# Fitting a minibinder to a FERM domain

A tyrosine sits in a loop of the target, a FERM domain-containing protein from Digenea, near two prolines and a stretch of largely nonpolar helical surface. This is the site for a 68-residue minibinder. All structures and outcomes here come from a structural model, so they are plausible predictions that no experiment has checked.

Target sequence: MNKKCIDVDVVLLDSTTRCFHLLPRSPGHELYTMVVEHLQLVEYDYFDLEYINKDGLHCWLDHSKAINKQINISKRFLYSFVVKFYTPHPNLLEDELTRYLFALQIKIDLRSGRLQCSESTAALLAAFIVQGKK

Starting binder sequence: QSIPLIKLRFFVQLEMEEYERRKDGSEESREYYRALQEEYRELTQQLERYRATNPGSDDFPYFRFYPR

Backbone model:
């Protein structure tokens, strides 16, 4: 009696949301591993999960703490899978999937305004910056 | 800050690599590619100037994604 899974939503870099099911006492790392396996991502060290807490602050997943001790499991909870560490050059990334995910993250940042650039860069990349989230 | 420059240059390099793969003599593609090359050089210069005036700044793959 006893075992009751919780549902955790994760927003992926392609803007889709995927629901994962885990036990309330699962460490956060189990969720991270589920996402990495779902994506078949080999170079996972560059990525992590973040959420926005009740005070509006961005928080990283605590990988060692039980999921029920870091989120309110009585509510549907939402994480985002994001790039945490960038390499200085794309050629340092070995897998094309990793490069693709980095590109998706940068496009999101440009469209949202979180990544700002000079006027010359903006003119060149206009399709990715223009207010229309194309 | 160096992180935005690294991200922008990273993206410009990816665009250059994509155009090299697809470049088949289109004049529009050549013009865009030349513009990307110039932007890559400019972003590199900006990053070098930042590093020269901020010794010890980090360009390692462990930069935080979210600055806040």
């Amino acid at each position: 009696m006893n075992k009751k899974c919780i549902d955790v939503d994760v927003v992926l870099l392609d803007s889709t949301t995927r629901c994962f099911h885990l036990l309330p006492r699962s460490p956060g790392h189990e969720l991270y591993t589920m996402v990495v396996e779902h994506l078949q991502l080999v170079e996972y060290d560059y990525f992590d999960l973040e959420y926005i807490n009740k005070d509006g602050l961005h928080c990283w997943l605590d990988h060692s703490k039980a999921i029920n001790k870091q989120i309110n499991i009585s509510k549907r909870f939402l994480y985002s899978f994001v790039v945490k560490f960038y390499t200085p050059h794309p050629n340092l990334l070995e897998d094309e999937l990793t490069r693709y995910l980095f590109a998706l993250q940068i496009k999101i940042d440009l469209r949202s305004g979180r990544l700002q650039c000079s006027e010359s860069t903006a003119a060149l990349l206009a399709a990715f910056i223009v207010q229309g989230k194309k | 800050q160096s992180i935005p420059l690294i991200k922008l240059r990273f993206f410009v390099q990816l665009e250059m690599e994509e155009y090299e793969r697809r470049k088949d003599g289109s004049e529009e593609s050549r013009e865009y590619y030349r513009a990307l090359q110039e932007e890559y050089r400019e972003l590199t210069q900006q990053l070098e100037r930042y590093r020269a005036t901020n010794p010890g700044s980090d360009d390692f793959p462990y930069f935080r994604f979210y600055p806040r």

That tyrosine is the target's Tyr86. The binder's first helix runs past it toward the target's Phe128, the second lies against the target's Thr121 and Leu124, and the third meets the loop. Each trial mutates the reference, meaning the best binder so far, and is compared with it.

## Along the three helices

What happens with Leu8→Tyr and Gln13→Trp in the first helix? The pair is predicted to be very damaging. In the reference, Leu8 rests against the target's Leu115, Cys117 and Thr121, and Gln13 against its Pro90. The variant cannot be placed reliably, so crowding by the larger rings is only a guess.

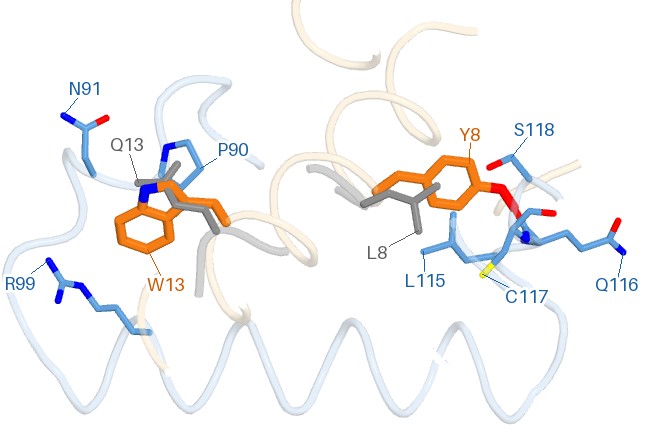
Leu8→Tyr and Gln13→Trp, with old side chains gray, new ones orange and target residues, including Pro90, Leu115 and Cys117, blue. Here and below, any dashes link polar atoms that lie close in one sampled model; the text goes by what most predictions agree on, which may be fewer bonds.

How does the binder fare with Glu17→Val, Glu39→His, Leu43→Tyr and Tyr66→Ile? Predicted affinity is lower. In the second helix, His39 keeps the glutamate's packing but loses its hydrogen bond to the target's Thr121, which Tyr43 now bonds instead. Val17 reaches the target's Asn91, and position 66 stays unengaged. The binder's Phe10 and Phe11 lose some of their partners, which may outweigh the new contacts.

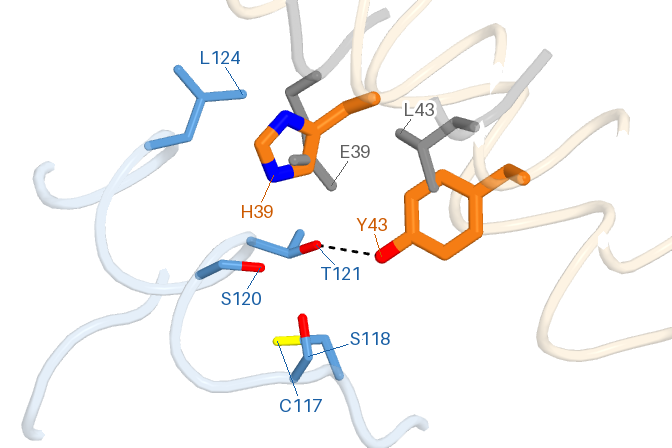
Glu39→His and Leu43→Tyr near the target's Thr121 and Leu124.

What do Arg9→Asn and Phe10→His do to the first helix? They are predicted to impair binding severely, and no dependable pose emerges. Arg9 only grazes the target, whereas Phe10 nestles among its His89, Pro90, Leu93, Phe102 and Ile106. A polar histidine probably suits this greasy pocket poorly, though the two mutations are not tested apart.

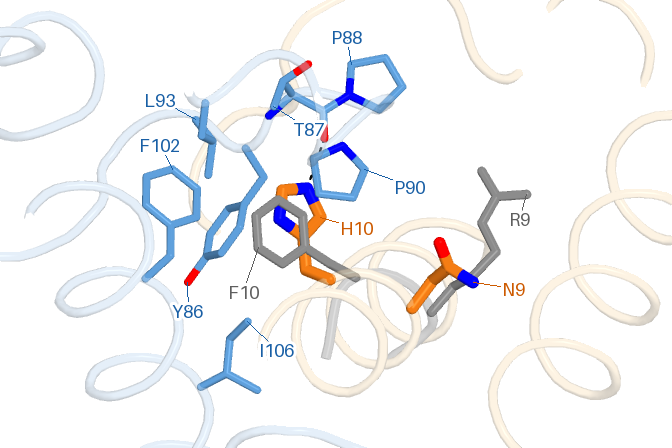
Phe10→His and Arg9→Asn with the target's Pro88, Pro90, Phe102 and Ile106.

What follows from Arg64→Gln in the third helix and Tyr66→Arg in the tail? The pair is predicted to be tolerated, without displacing the reference. Arg64 brushes the target's Lys84, while Gln64 leans on its Phe85. Neither residue at binder position 66 holds a steady contact, which may explain why so little changes.

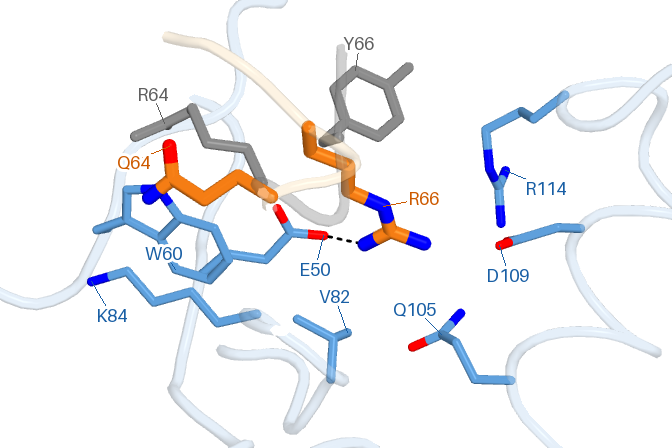
Tyr66→Arg and Arg64→Gln with the target's Trp60, Lys84 and Asp109.

And Leu43→Ser in the second helix with Phe65→Lys in the tail? The predicted effect is negative. Position 43 stays off the target, and position 65 trades a glancing contact with the target's Lys84 for others with its Asp45 and Tyr46. The cost may be indirect: amid several rearrangements, the binder's Phe11 and Glu15 leave the target's Phe128.

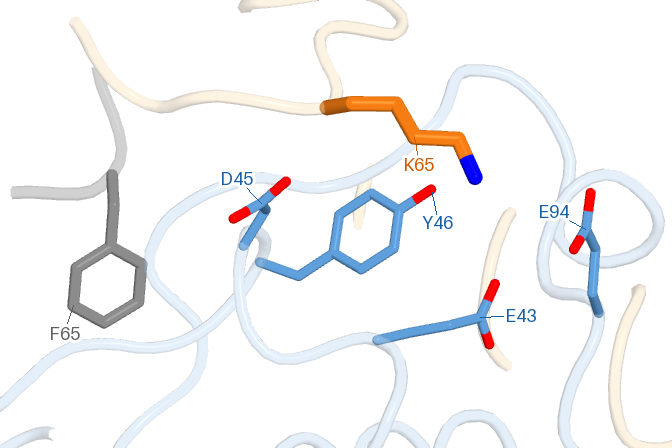
Phe65→Lys near the target's Asp45 and Tyr46, with the old binder laid onto the new pose.

## The target's loop and the helical face beside it

What comes of Gln13→Tyr, Glu15→Leu, Phe65→Asp and Pro67→Leu? Together they are predicted to improve binding, and this variant becomes the reference. Tyr13 keeps the contact with the target's Pro90 and adds its Asn91. Leu15 meets the target's Phe128 as the glutamate does, but offers the ring a nonpolar partner.

In the tail, Asp65 forms a backbone-to-backbone hydrogen bond with the target's Lys84 and lies against its Tyr86, despite the like charge of its Asp109 nearby. Leu67 just reaches the target's Arg114. The pose also shifts, and the binder's Arg9 bonds to the backbone of the target's Pro88. No single mutation can claim the gain.

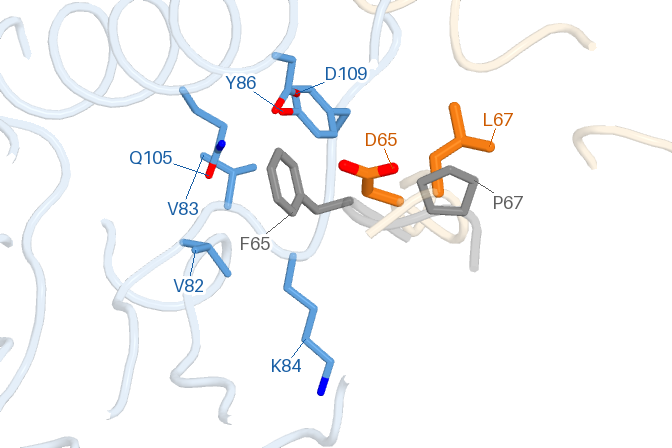
Phe65→Asp and Pro67→Leu with the target's Lys84, Tyr86 and Asp109.

How do Val12→Met, Arg22→Pro, Tyr62→Phe and Arg64→Glu compare? They are predicted to diminish binding. Met12 settles on the target's Leu125, Glu64 removes a like-charge pairing with its Lys84, and position 22 stays clear. However, Phe62 keeps only the target's Phe85, giving up its Tyr46 and Thr87. The binder's Phe63 and Asp65 also lose their backbone hydrogen bonds to the loop, a plausible source of the decline.

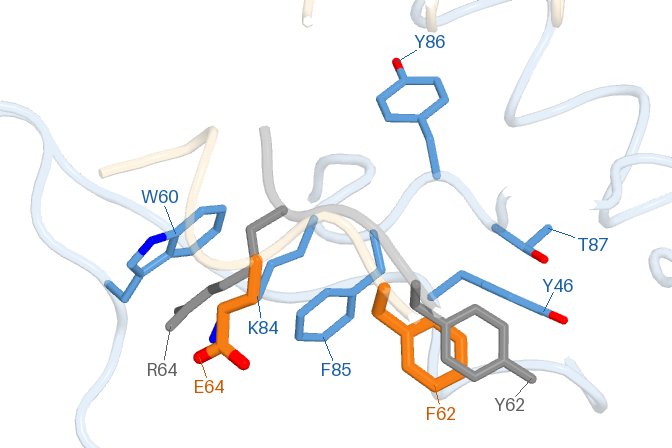
Tyr62→Phe and Arg64→Glu with the target's Tyr46, Lys84, Phe85 and Thr87.

What if two first-helix leucines become aromatic, through Leu8→Phe and Leu15→Phe? Predicted affinity is much lower. Leu8 touches the target's Leu115 and Cys117, and Phe8 adds its Leu110, Gln116 and Thr121. Phe15 keeps the target's Phe128 and adds its Leu125. These extra contacts do not explain the loss, though the rings may be too bulky to fit comfortably.

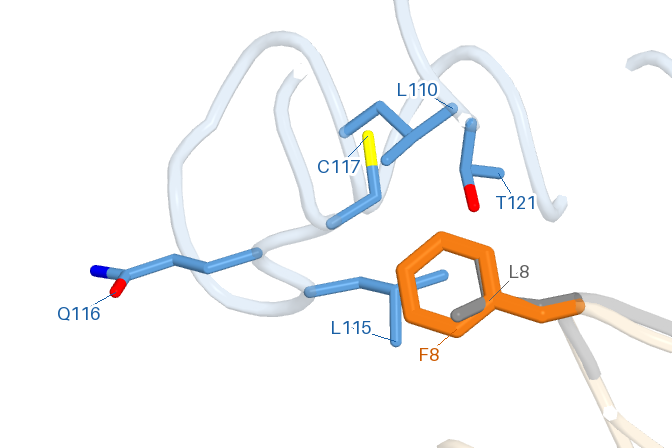
Leu8→Phe among the target's Leu110, Leu115, Cys117 and Thr121.

What is the effect of Leu15→Trp with Phe63→Trp? The pair is predicted to be damaging. Trp15 contacts the target's Phe128, just as leucine does. In the third helix, Phe63 sits on the target's Pro88 and bonds to the backbone of its Tyr86, whereas Trp63 only skims the loop. The backbone bond from the binder's Asp65 goes too, suggesting that the larger ring unseats this segment.

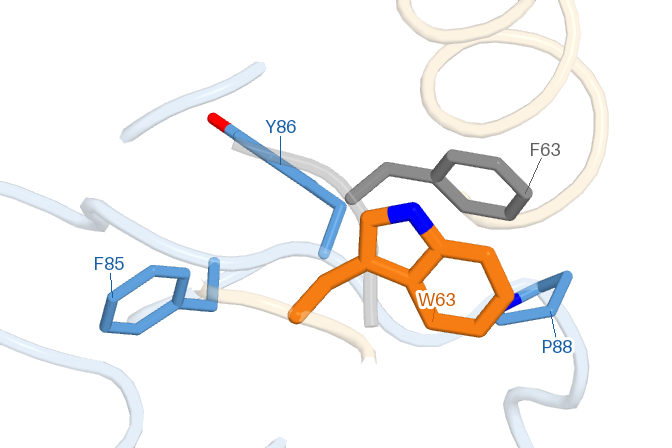
Phe63→Trp beside the target's Phe85, Tyr86 and Pro88.

## The centre of the site and its rim

Where do Lys7→Tyr, Leu8→Phe, Arg9→Met and Leu15→Asn lead? The predicted effect is strongly negative, with no trustworthy pose. These first-helix mutations remove Lys7's salt bridge to the target's Asp109, Arg9's hydrogen bond to its Pro88 and the nonpolar partner of its Phe128. Blame cannot be assigned, but a ring at binder position 8 again accompanies a large drop.

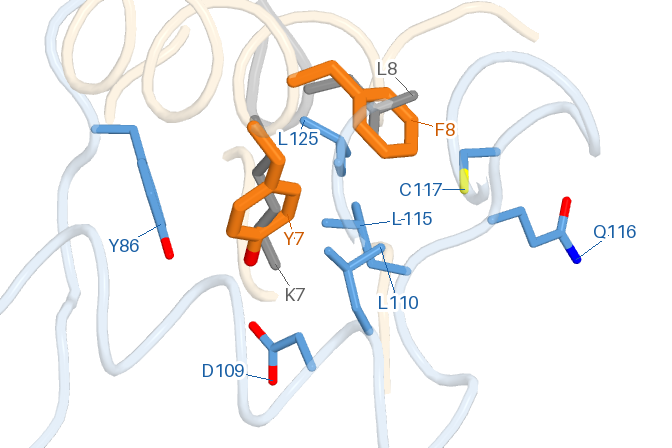
Leu8→Phe and Lys7→Tyr with the target's Tyr86, Asp109, Leu115 and Cys117.

What about the neighbouring pair Phe10→Leu and Phe11→Asp? It is predicted to diminish binding sharply, and the binder's placement becomes uncertain. In the reference, Phe10 fills the pocket by the target's Phe102, while Phe11 lies among its Ala103, Ile106, Leu110 and Leu125. Burying a charge among such side chains is costly, so aspartate is the likelier culprit, although leucine is not tested alone.

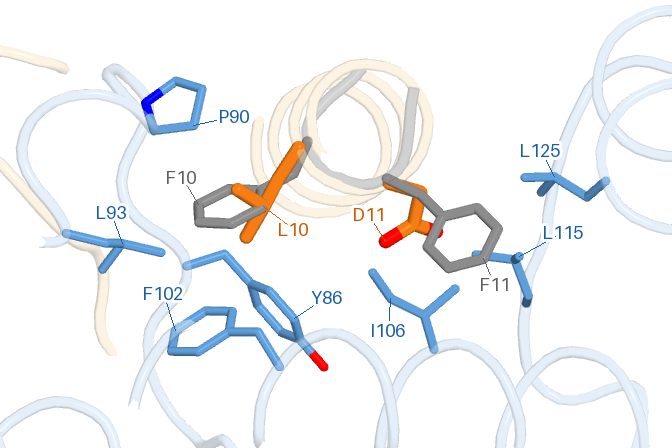
Phe10→Leu and Phe11→Asp with the target's Phe102, Ile106 and Leu125.

How does the binder respond to Leu15→Tyr and Tyr32→Trp? They are predicted to impair binding. Tyr15 retains the contact with the target's Phe128. In the second helix, Tyr32 touches that same ring and the target's Leu124, and hydrogen-bonds to the leucine's backbone. Trp32 hardly reaches the leucine, so the lost bond and packing may account for the result.

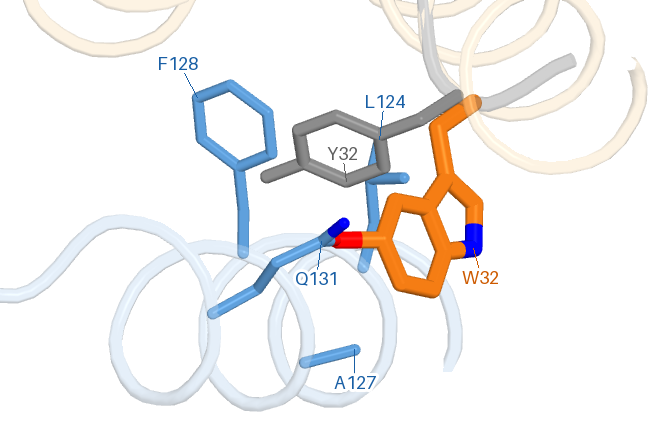
Tyr32→Trp near the target's Leu124 and Phe128.

What happens with Phe10→Ile and Phe60→Glu? The pair is predicted to boost binding greatly, and both are carried into the new reference. Ile10 keeps the target's Pro90, Phe102 and Ile106 and exchanges its Leu93 for Tyr86, which the binder's Ile6 now touches too. A compact, branched side chain may fit this pocket better, even though the binder's Tyr32 and Tyr62 shed some packing. Position 60, in the third helix, has no steady target contact either way, but glutamate there could still contribute indirectly.

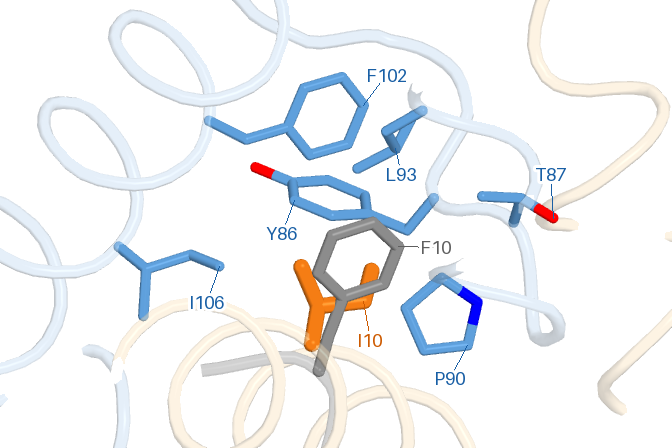
Phe10→Ile among the target's Tyr86, Pro90, Phe102 and Ile106.

What do Lys7→Ile and Tyr62→Leu bring? Predicted affinity is about the same, and the reference stands. Ile7 gives up the salt bridge to the target's Asp109, but keeps its Tyr86 and Leu115 and adds its Ile106. Leu62 largely lets go of the target's Tyr86, while the binder's Arg64 picks up that ring and a backbone bond to the target's Lys84. Gains and losses seem to cancel.

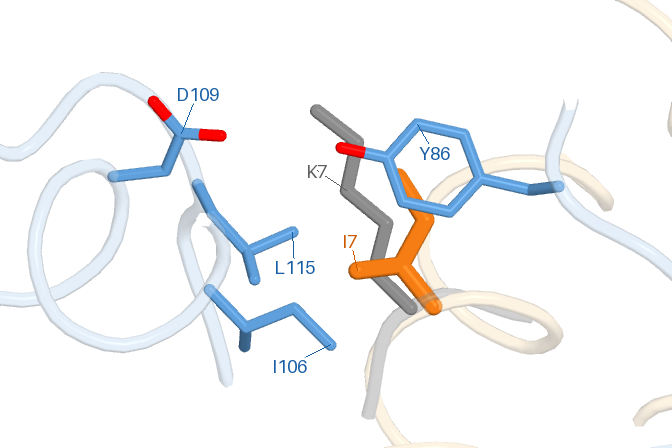
Lys7→Ile with the target's Tyr86, Ile106, Asp109 and Leu115.

And if Lys7→Ile comes with Ile10→Phe, Tyr13→Glu and Tyr66→Phe? The predicted effect is negative. Ile7 again lacks the salt bridge, and Phe10 touches more of the target than isoleucine but leaves its Tyr86. Glu13 trades the target's Asn91 for a hydrogen bond to its His89, and position 66 remains free. The binder's Arg9 loses its hydrogen bond, and its Glu17 a salt bridge to the target's Arg99. This fits a preference for isoleucine at position 10 without proving it.

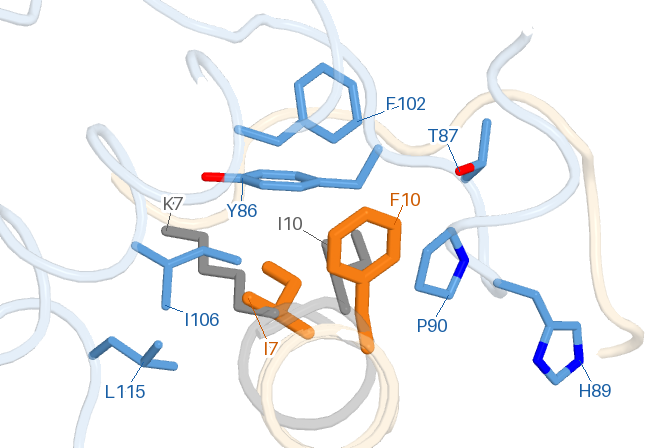
Ile10→Phe and Lys7→Ile with the target's Tyr86, His89, Pro90 and Ile106.

How do Phe11→Leu, Leu14→Arg, Tyr62→Phe and Phe63→Tyr fare? They are predicted to be highly damaging, leaving no reliable pose. In the reference, Phe11 spans the target's surface from Ala103 to Phe128, and Leu14 lies against the target's Arg99 and Ala103. Leucine may underfill the first site, and arginine may repel that target arginine. The mutations at 62 and 63, which rest on the target's Tyr86 and Phe85, could also matter.

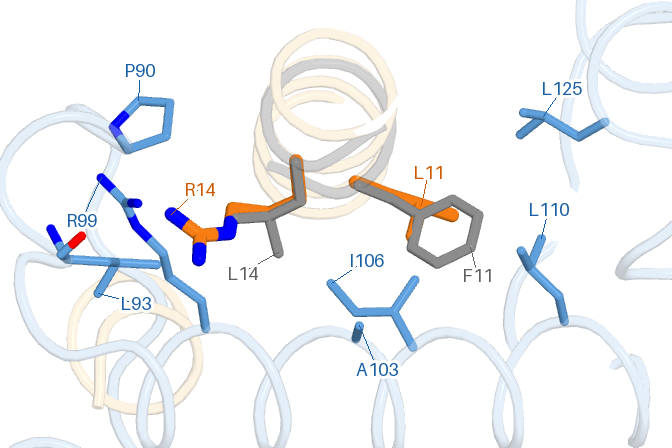
Phe11→Leu and Leu14→Arg near the target's Arg99, Ala103 and Leu125, with the variant laid onto the earlier design's pose.

What results from Tyr32→Glu and Ser57→Glu? They are predicted to be tolerated, and the reference is unchanged. Glu32 loses the tyrosine's hydrogen bond and packing with the target's Leu124, while position 57, in the third helix, stays out of contact. The binder's Lys7 gains the target's Ile106. Tyr32's contacts thus appear dispensable here, so losing them may not be the whole explanation for the earlier Tyr32→Trp trial.

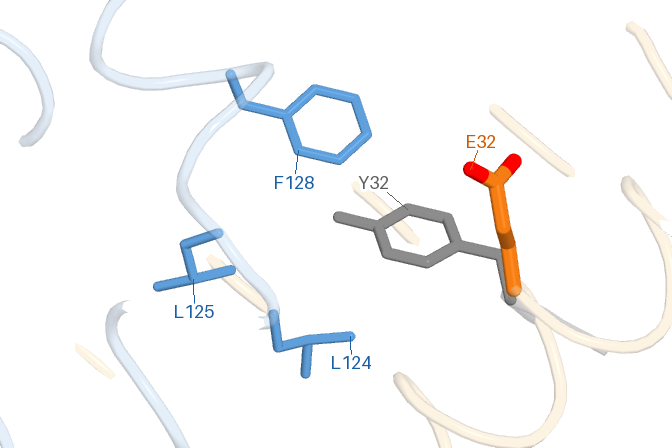
Tyr32→Glu near the target's Leu124, Leu125 and Phe128.

## The whole interface

The best design carries Phe10→Ile, Gln13→Tyr, Glu15→Leu, Phe60→Glu, Phe65→Asp and Pro67→Leu. Its predicted affinity is much higher than the starting binder's, and its interface is modelled with confidence.

Final binder sequence: QSIPLIKLRIFVYLLMEEYERRKDGSEESREYYRALQEEYRELTQQLERYRATNPGSDDEPYFRDYLR

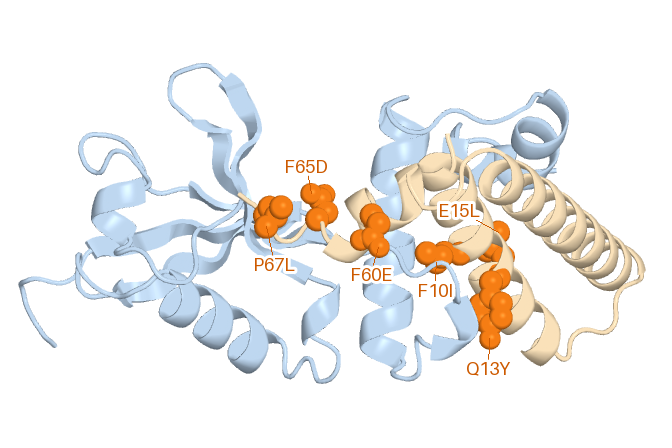
The final complex, with the target pale blue, the binder pale orange and side chains that differ from the start as orange spheres.

The predictions favor a first helix with a closely fitted nonpolar face, although every preference comes from mutations made in groups. That means leucine at binder position 8, isoleucine at 10 against the target's Tyr86 and Phe102, phenylalanine at 11 across its helical surface, and leucines at 14 and 15 for its Ala103 and Phe128.

Around this core, the favored binder sets Tyr13 on the target's Pro90 and Asn91. Its Arg9 and Glu39 hydrogen-bond to the target's Pro88 and Thr121, and its Glu17 and Arg21 form salt bridges with the target's Arg99 and Glu96. Its Tyr62 and Phe63 cover the loop. There appears to be some latitude, since variants with isoleucine at 7 and leucine at 62, or with glutamate at 32, hold level.

The predictions argue against aromatic rings at binder position 8, polar or charged residues at 10 and 11, a smaller side chain at 11 and arginine at 14. They show no benefit from rings at 15, and they disfavor changes that loosen the third helix and tail from the target's loop.